# Nanobody variants against a Brevundimonas MarR regulator

The target was a MarR-family DNA-binding transcriptional regulator from Brevundimonas, possibly a single domain of it. Its site combined helices with loops rich in alanine and proline.

Target sequence: MAYDATTGAAPRRSRRRNALLEALELFRAADPNVRLSTVLAFLYLCENEGFCISELAAASGMTLATASRASRSLIAPGAPGALAPALGLAELRPLGKVRALHLSPAGRDLRDRLDATIVQATTII

Starting nanobody: QVQLQESGGGLVQAGGSLRLSCAASGSISDNDPVTWYRQAPGKQREWVATMYSANLILYASSVEGRFTLSRDNAKNTVYLQMNSLKPEDTAVYYCNLQKDGREYWGQGTQVTVSS

In silico complex, binder last:
Amino acid sequence: MAYDATTGAAPRRSRRRNALLEALELFRAADPNVRLSTVLAFLYLCENEGFCISELAAASGMTLATASRASRSLIAPGAPGALAPALGLAELRPLGKVRALHLSPAGRDLRDRLDATIVQATTII
Amino acid sequence: QVQLQESGGGLVQAGGSLRLSCAASGSISDNDPVTWYRQAPGKQREWVATMYSANLILYASSVEGRFTLSRDNAKNTVYLQMNSLKPEDTAVYYCNLQKDGREYWGQGTQVTVSS
């Protein structure tokens, strides 16, 4: 909260560095029109490498259709089913009769930057 | 319809530098992702780096600190500056652009790093 010492009022907050804002700015830097479901799918993937799209849906509470769309936005451009703009942050790998989601090398770099941003933030909110 | 042309590949000794260019036939906006991939003979295509915007550039760990992406919007060109080259960097390098819901690929440029 900002405080103005000249009037005795609380100083005005001119700028905050918080973990949530900075994390969301990294996603916006990747895609200015990114859907919240794509952001959430990436974050659930960071905690659950190797799950399939139906497990993503179950863990996140997304419909299967939404989880599928979010997953297709995360995989590499040109991969089967990729939905432009495809971010290349995830990979689908065969696992028997299903396909499992994993972080791509780019996805791991983004995860590491998100971790660094959150650890160094002044506040969470 | 956009066409991409890579250039700047060649033969260089280990420790040397090359700058690859990816020139687009149309404009590239600051939020059109540009990705470099590379592929050595008999290996799968490997992600090298992606410029999502001026504010987010990601690099493969094997090249971070040695390779730098930049762009010149006036020339509709993205550059990959490759320093401290190693024989392991030998590959055909490909540029990929995503624009207006479509993706575009260049033909590739050969980089050969001799020991």
């Amino acid at each position: 909260m900002a405080y103005d010492a000249t009037t005795g009022a609380a100083p005005r907050r001119s700028r905050r560095r918080n973990a949530l804002l900075e994390a969301l700015e990294l996603f916006r830097a990747a895609d200015p029109n990114v859907r919240l479901s794509t952001v959430l799918a990436f974050l659930y993937l960071c905690e659950n490498e190797g799950f399939c799209i139906s497990e993503l849906a179950a863990a996140s509470g997304m419909t299967l259709a939404t989880a599928s769309r979010a997953s297709r936005s995360l995989i590499a451009p040109g991969a089967p089913g990729a939905l432009a703009p495809a971010l290349g942050l995830a990979e689908l790998r065969p696992l028997g009769k299903v396909r499992a989601l994993h972080l791509s090398p780019a996805g791991r770099d983004l995860r590491d930057r998100l971790d660094a941003t959150i650890v160094q933030a002044t506040t969470i909110i | 319809q956009v066409q991409l042309q890579e250039s700047g590949g060649g033969l260089v000794q280990a420790g040397g530098s090359l700058r690859l260019s990816c020139a687009a036939s149309g404009s590239i906006s600051d939020n059109d992702p540009v990705t470099w991939y590379r592929q050595a003979p008999g290996k799968q295509r490997e992600w090298v780096a992606t410029m999502y915007s001026a504010n987010l550039i990601l690099y493969a760990s094997s090249v971070e600190g040695r390779f730098t992406l930049s762009r010149d919007n006036a020339k509709n060109t993205v550059y990959l500056q490759m320093n401290s080259l190693k024989p392991e960097d030998t590959a055909v390098y490909y540029c990929n652009l995503q624009k207006d819901g479509r993706e575009y690929w260049g033909q590739g440029t050969q980089v050969t790093v001799s020991s």

The site included a helix end at target Ala29 and Ala30, a loop spanning Pro77 to Leu87, and a helical face from Pro105 to Arg113. Numbering is sequential along each chain and follows no antibody scheme. All structures and outcomes here were predicted computationally, and none was verified by measurement.

## 1. Leu56 to Phe, Arg102 to Leu

Mutating binder Leu56 to Phe and Arg102 to Leu was predicted to impair binding greatly. Leu56, in CDR2, had rested against target Ala29, Ala30 and Leu110, while Arg102, in CDR3, had no stable partner. The variant could not be placed reliably, perhaps because the ring crowded the helices.

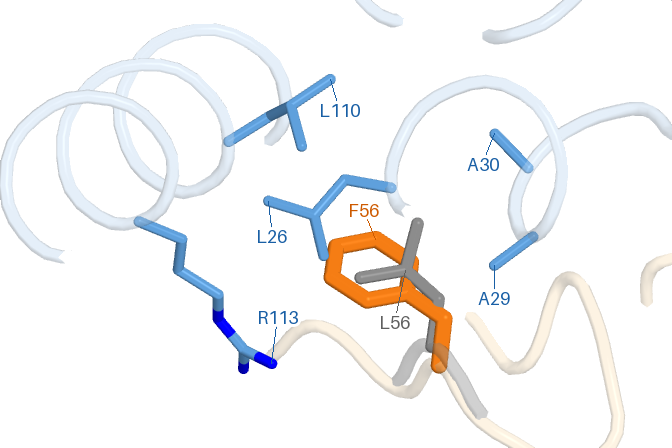
Leu56 to Phe, overlaid on the earlier pose, with the old side chain gray, the new one orange and target residues including Ala29, Ala30 and Leu110 blue. Each close-up shows one of several predicted models, with close polar atoms joined by dashes; the discussion ignores those that don't recur across predictions.

## 2. Ile57 to Leu

The Ile57 to Leu variant underperformed the starting design in silico. This CDR2 position kept its backbone hydrogen bond to target Arg113, so the contacts did not explain the loss.

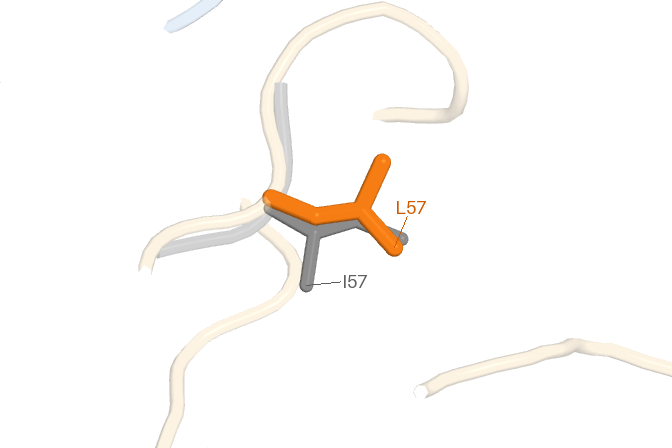
Ile57 to Leu, with no target residue near enough to draw.

## 3. Ser53 to Thr, Ala54 to Gly, Ile57 to Leu, Glu103 to Phe

Together, Ser53 to Thr, Ala54 to Gly, Ile57 to Leu and Glu103 to Phe were predicted to improve binding greatly, giving a new running best. In CDR3, Phe103 gave up a hydrogen bond to target Gly78 but covered Pro77, Gly78, Ala82, Ala84 and Ala86, a nonpolar patch plausibly better suited to a ring than a charge.

In CDR2, Gly54 gained a backbone hydrogen bond to target Ala29, Thr53 lost serine's bond to that residue, and Leu57 still held Arg113. Binder Asn31 and Leu58 lost some packing. No single mutation could be credited.

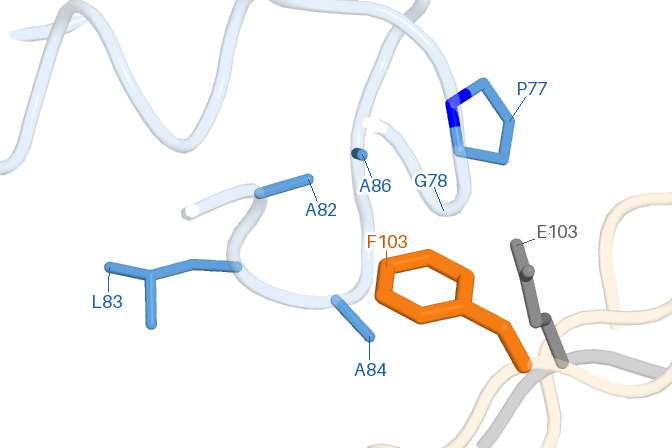
Glu103 to Phe beside target Pro77, Gly78, Ala82, Ala84 and Ala86.

## 4. Leu56 to Phe, Asn96 to Val

Pairing Leu56 to Phe with Asn96 to Val underperformed the running best by a wide margin in silico. Phe56 additionally reached target Leu26, but Val96 only grazed Pro77, where asparagine had packed, and binder Leu58 left Ala106. The ring may have displaced its neighbours.

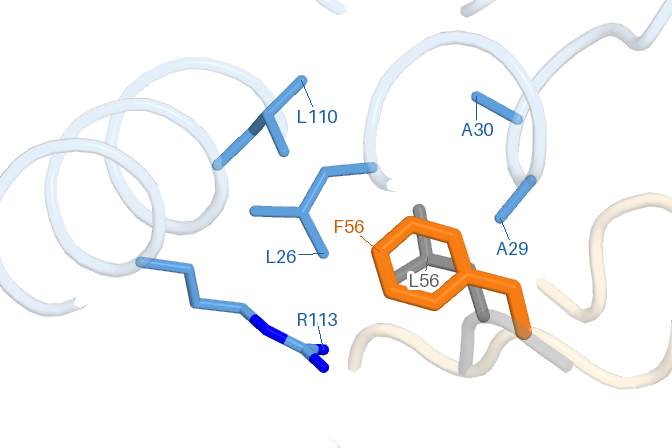
Leu56 to Phe among target Leu26, Ala29, Ala30 and Arg113.

## 5. Pro33 to Met

Pro33 to Met was predicted to improve binding and was carried forward. Proline at this CDR1 position had made no lasting contact, whereas the longer methionine reached target Leu87, probably burying more hydrophobic surface. Binder Asn55 gained a backbone bond to target Ala29 and Trp105 met Pro77, although Gln98 and Phe103 lost some packing.

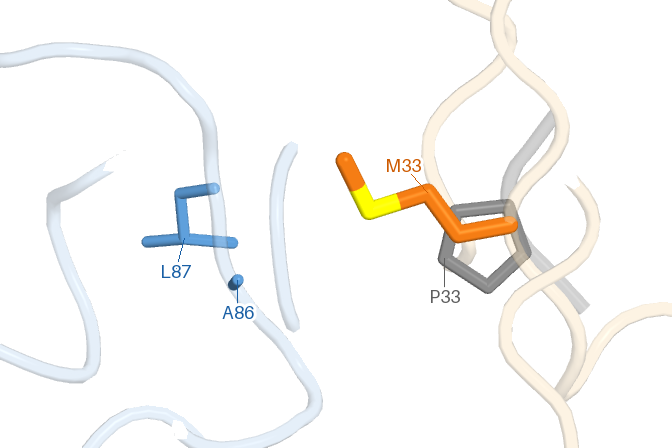
Pro33 to Met near target Ala86 and Leu87.

## 6. Tyr52 to Asp

Changing Tyr52 to Asp was predicted to impair binding severely. This CDR2 tyrosine had lain against target Ala30 and Leu87 and hydrogen-bonded to the Leu87 backbone. No dependable pose emerged, suggesting that a short, charged side chain suited this nonpolar spot poorly.

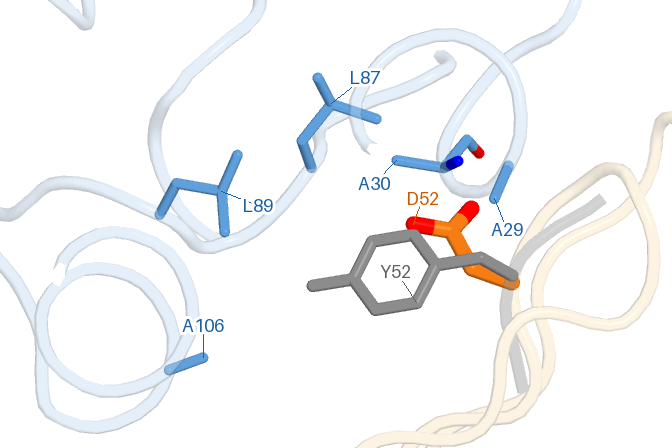
Tyr52 to Asp, overlaid on the earlier pose near target Ala30 and Leu87.

## 7. Leu58 to Met

Leu58 to Met left predicted binding about the same and was not kept. Methionine retained target Ala106 and exchanged Arg113 for Asp109 and Leu110, apparently an even trade. A like-charge encounter between binder Glu64 and target Asp109 also disappeared, without evident benefit.

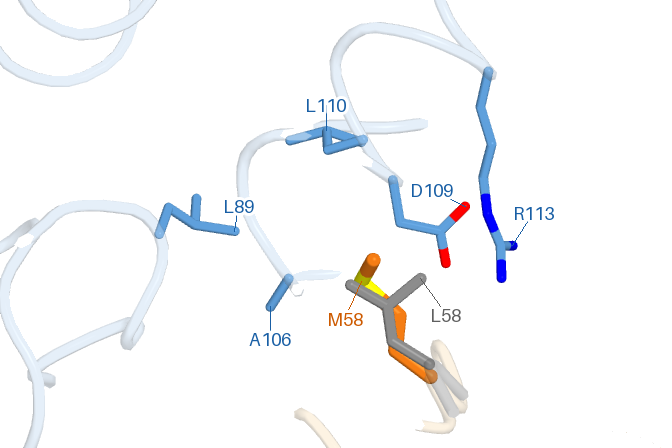
Leu58 to Met beside target Ala106, Asp109, Leu110 and Arg113.

## 8. Tyr59 to Asp

With Tyr59 to Asp, the binder underperformed heavily in silico. Tyrosine had only brushed target Asp109, yet the variant's placement became uncertain. Repulsion between the two aspartates was a possible cause.

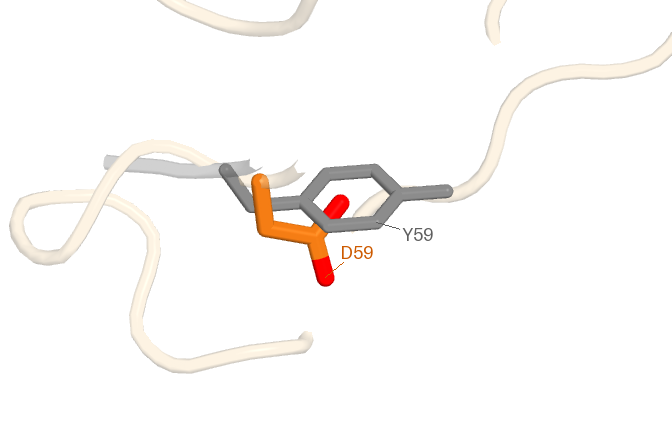
Tyr59 to Asp, overlaid on the earlier pose, with no target residue in drawing range.

## 9. Tyr52 to Phe, Leu56 to Tyr, Leu58 to Phe, Phe103 to Leu

Combining Tyr52 to Phe, Leu56 to Tyr, Leu58 to Phe and Phe103 to Leu was predicted to impair binding sharply. All four positions had packed against the target, and no reliable complex remained. Added bulk against the helices or reduced coverage of the loop could have contributed.

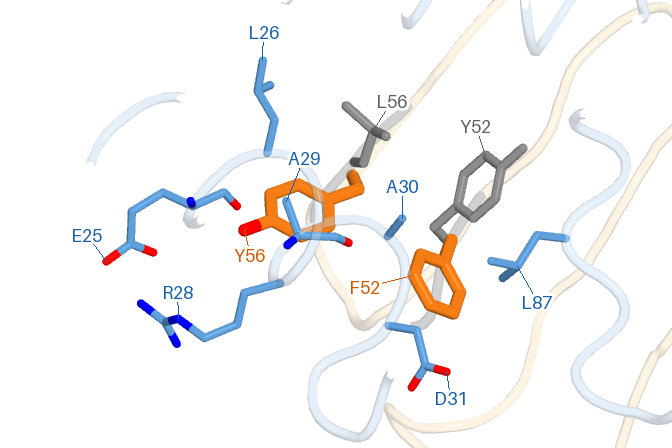
Tyr52 to Phe and Leu56 to Tyr, overlaid on the earlier pose near target Leu26, Ala29, Ala30 and Leu87.

## 10. Tyr52 to Phe

Alone, Tyr52 to Phe roughly matched the running best in silico and was not adopted. The ring stayed against target Ala30 and Leu87 without the hydrogen bond, implying that packing mattered more than the hydroxyl.

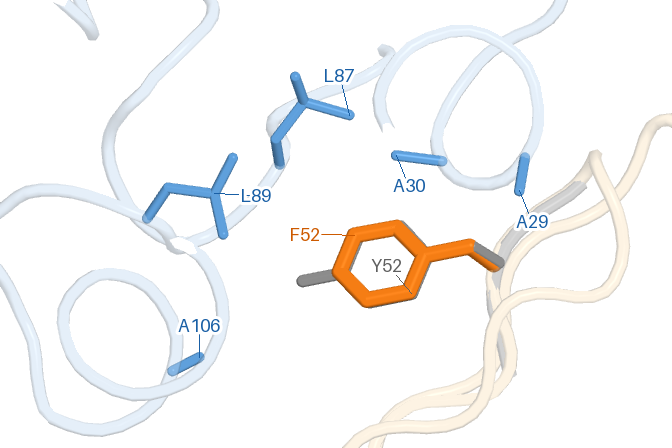
Tyr52 to Phe near target Ala30 and Leu87.

## 11. Ser29 to Thr, Asn55 to Gly

The variant with Ser29 to Thr and Asn55 to Gly outperformed the running best in silico and replaced it. Contacts offered no explanation: binder position 29 still had no stable partner, and Gly55 kept the backbone bond to target Ala29. Glycine may have eased the CDR2 turn, but neither mutation was tested alone.

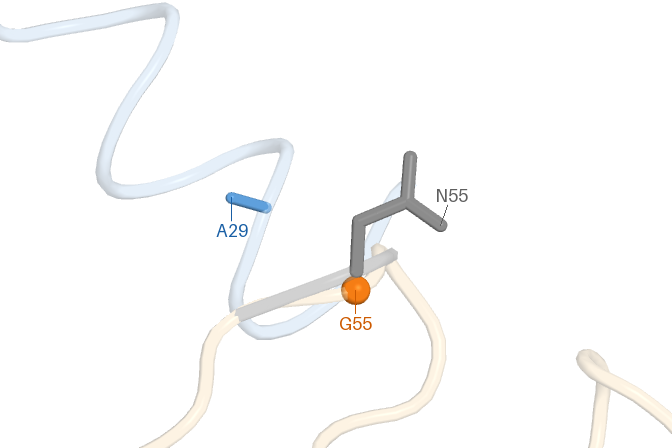
Asn55 to Gly beside target Ala29.

## 12. Tyr52 to Glu

Tyr52 to Glu underperformed drastically in silico. Without the ring against target Ala30 and Leu87, the binder found no convincing position. As with aspartate, lost packing and an ill-placed charge were likely causes.

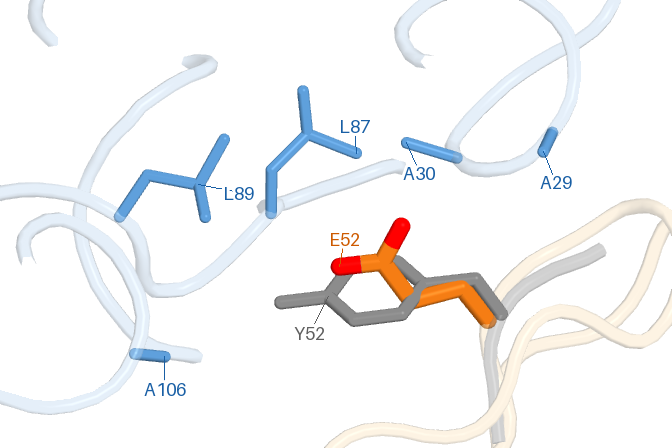
Tyr52 to Glu, overlaid on the earlier pose near target Ala30 and Leu87.

## 13. Gly54 to Arg, Leu57 to Ile, Asp100 to Ser, Phe103 to Glu

Gly54 to Arg, Leu57 to Ile, Asp100 to Ser and Phe103 to Glu were jointly predicted to impair binding greatly. The pose was unresolved. Arginine may have disturbed the turn at target Ala29, and glutamate removed the ring from the Pro77 patch, but the effects could not be separated.

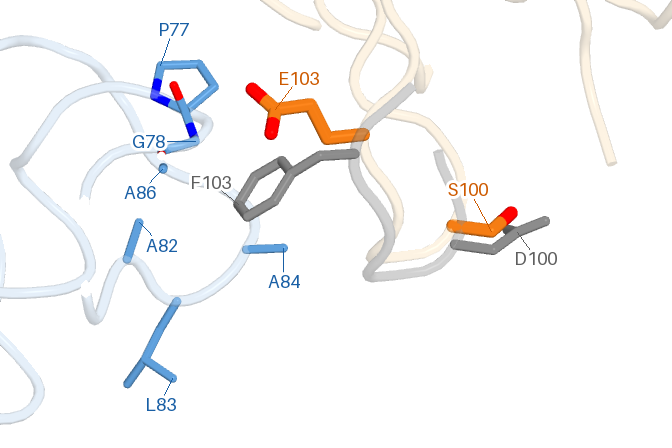
Phe103 to Glu and Asp100 to Ser, with target Pro77, Ala82, Ala84 and Ala86.

## 14. Leu56 to Phe, Leu57 to Thr, Leu58 to Val, Phe103 to His

A variant carrying Leu56 to Phe, Leu57 to Thr, Leu58 to Val and Phe103 to His fell far below the running best in silico. It had no trustworthy pose. A ring at 56 again accompanied a large loss, though shortening Leu58 beside target Ala106 or making position 103 more polar might also have hurt.

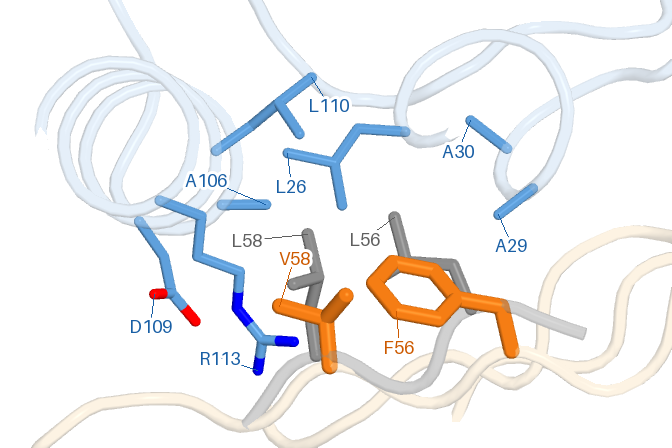
Leu56 to Phe and Leu58 to Val, overlaid on the earlier pose near target Ala29, Ala30, Ala106, Asp109 and Arg113.

## 15. Arg102 to Val

Predicted binding was essentially unchanged by Arg102 to Val, and arginine stayed. Both side chains merely skimmed target Ala84, consistent with a peripheral position.

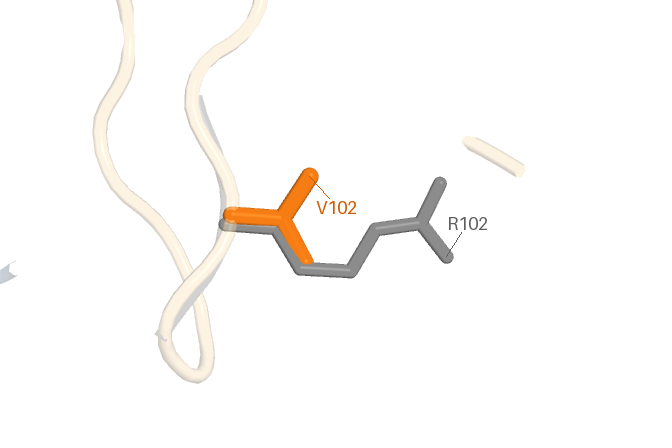
Arg102 to Val, with no target residue close enough to show.

## 16. Gln98 to Phe, Gly101 to Trp

Gln98 to Phe with Gly101 to Trp was predicted to impair binding strongly. In CDR3, Gln98 had packed against target Ala86 and bonded to its backbone, while Gly101 lay just beside Ala84. The variant could not be positioned with confidence, possibly through crowding and loss of that bond.

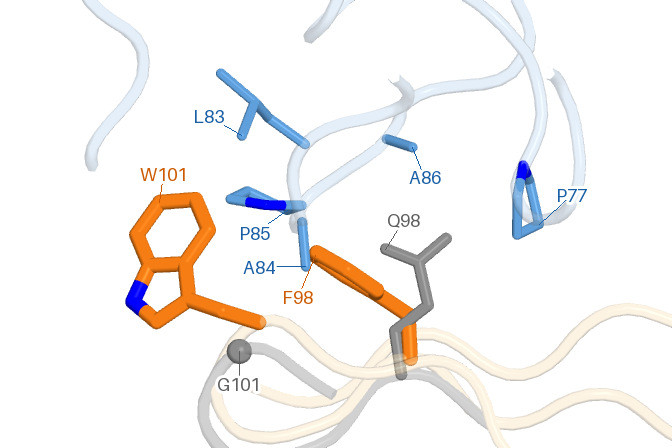
Gly101 to Trp and Gln98 to Phe, overlaid on the earlier pose near target Pro77, Ala84 and Ala86.

## 17. Thr53 to Val, Tyr59 to Lys

Thr53 to Val plus Tyr59 to Lys performed on a par with the running best in silico, and neither was retained. Val53 traded a hydrogen bond to the target Ala30 backbone for packing against Pro32. Lys59 made only glancing contact with target Asp109, and binder Glu64 no longer lay near that aspartate.

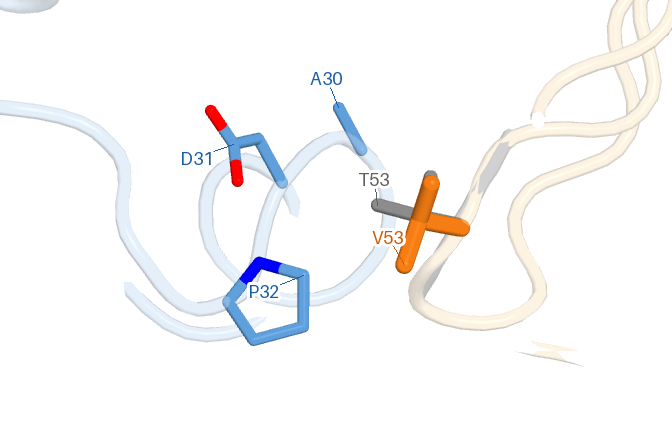
Thr53 to Val beside target Ala30, Asp31 and Pro32.

## The overall best design

Variant 11 was the overall best and far outperformed the start in silico. It carried Ser29 to Thr, Pro33 to Met, Ser53 to Thr, Ala54 to Gly, Asn55 to Gly, Ile57 to Leu and Glu103 to Phe, and its interface was predicted with confidence.

Final sequence: QVQLQESGGGLVQAGGSLRLSCAASGSITDNDMVTWYRQAPGKQREWVATMYTGGLLLYASSVEGRFTLSRDNAKNTVYLQMNSLKPEDTAVYYCNLQKDGRFYWGQGTQVTVSS

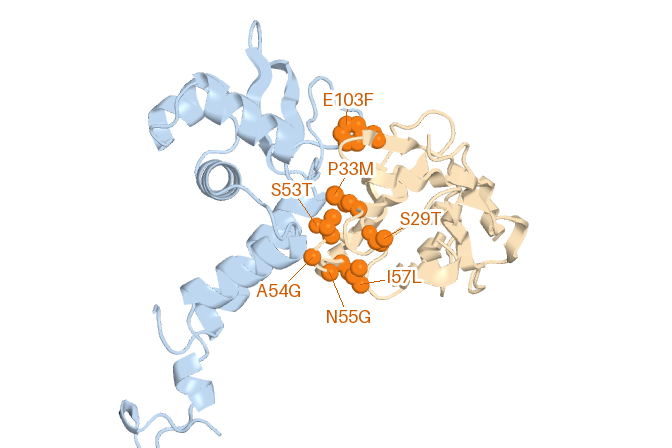
The final complex, with the target pale blue, the binder pale orange and side chains that differ from the start as orange spheres.

## What this target wants from a binder

The predictions favored hydrophobic coverage of the target loop: an aromatic ring at binder position 52 against Ala30 and Leu87, Met33 on Leu87, and probably Phe103 across Pro77 and the nearby alanines. Binder Gln98 added a hydrogen bond to the loop's backbone.

At the helices, they favored a compact CDR2 turn, with Gly54, Gly55 and Leu56 bonding through their backbones to target Ala29, and leucine or methionine at 58 against Ala106.

They disfavored acidic residues at binder positions 52 and 59. Aromatics at 56, a charged or polar residue at 103, and large rings at 98 and 101 also looked unfavorable, though only in combined variants. Leu57 underperformed isoleucine when tested alone, so its presence in the final design was no evidence of benefit.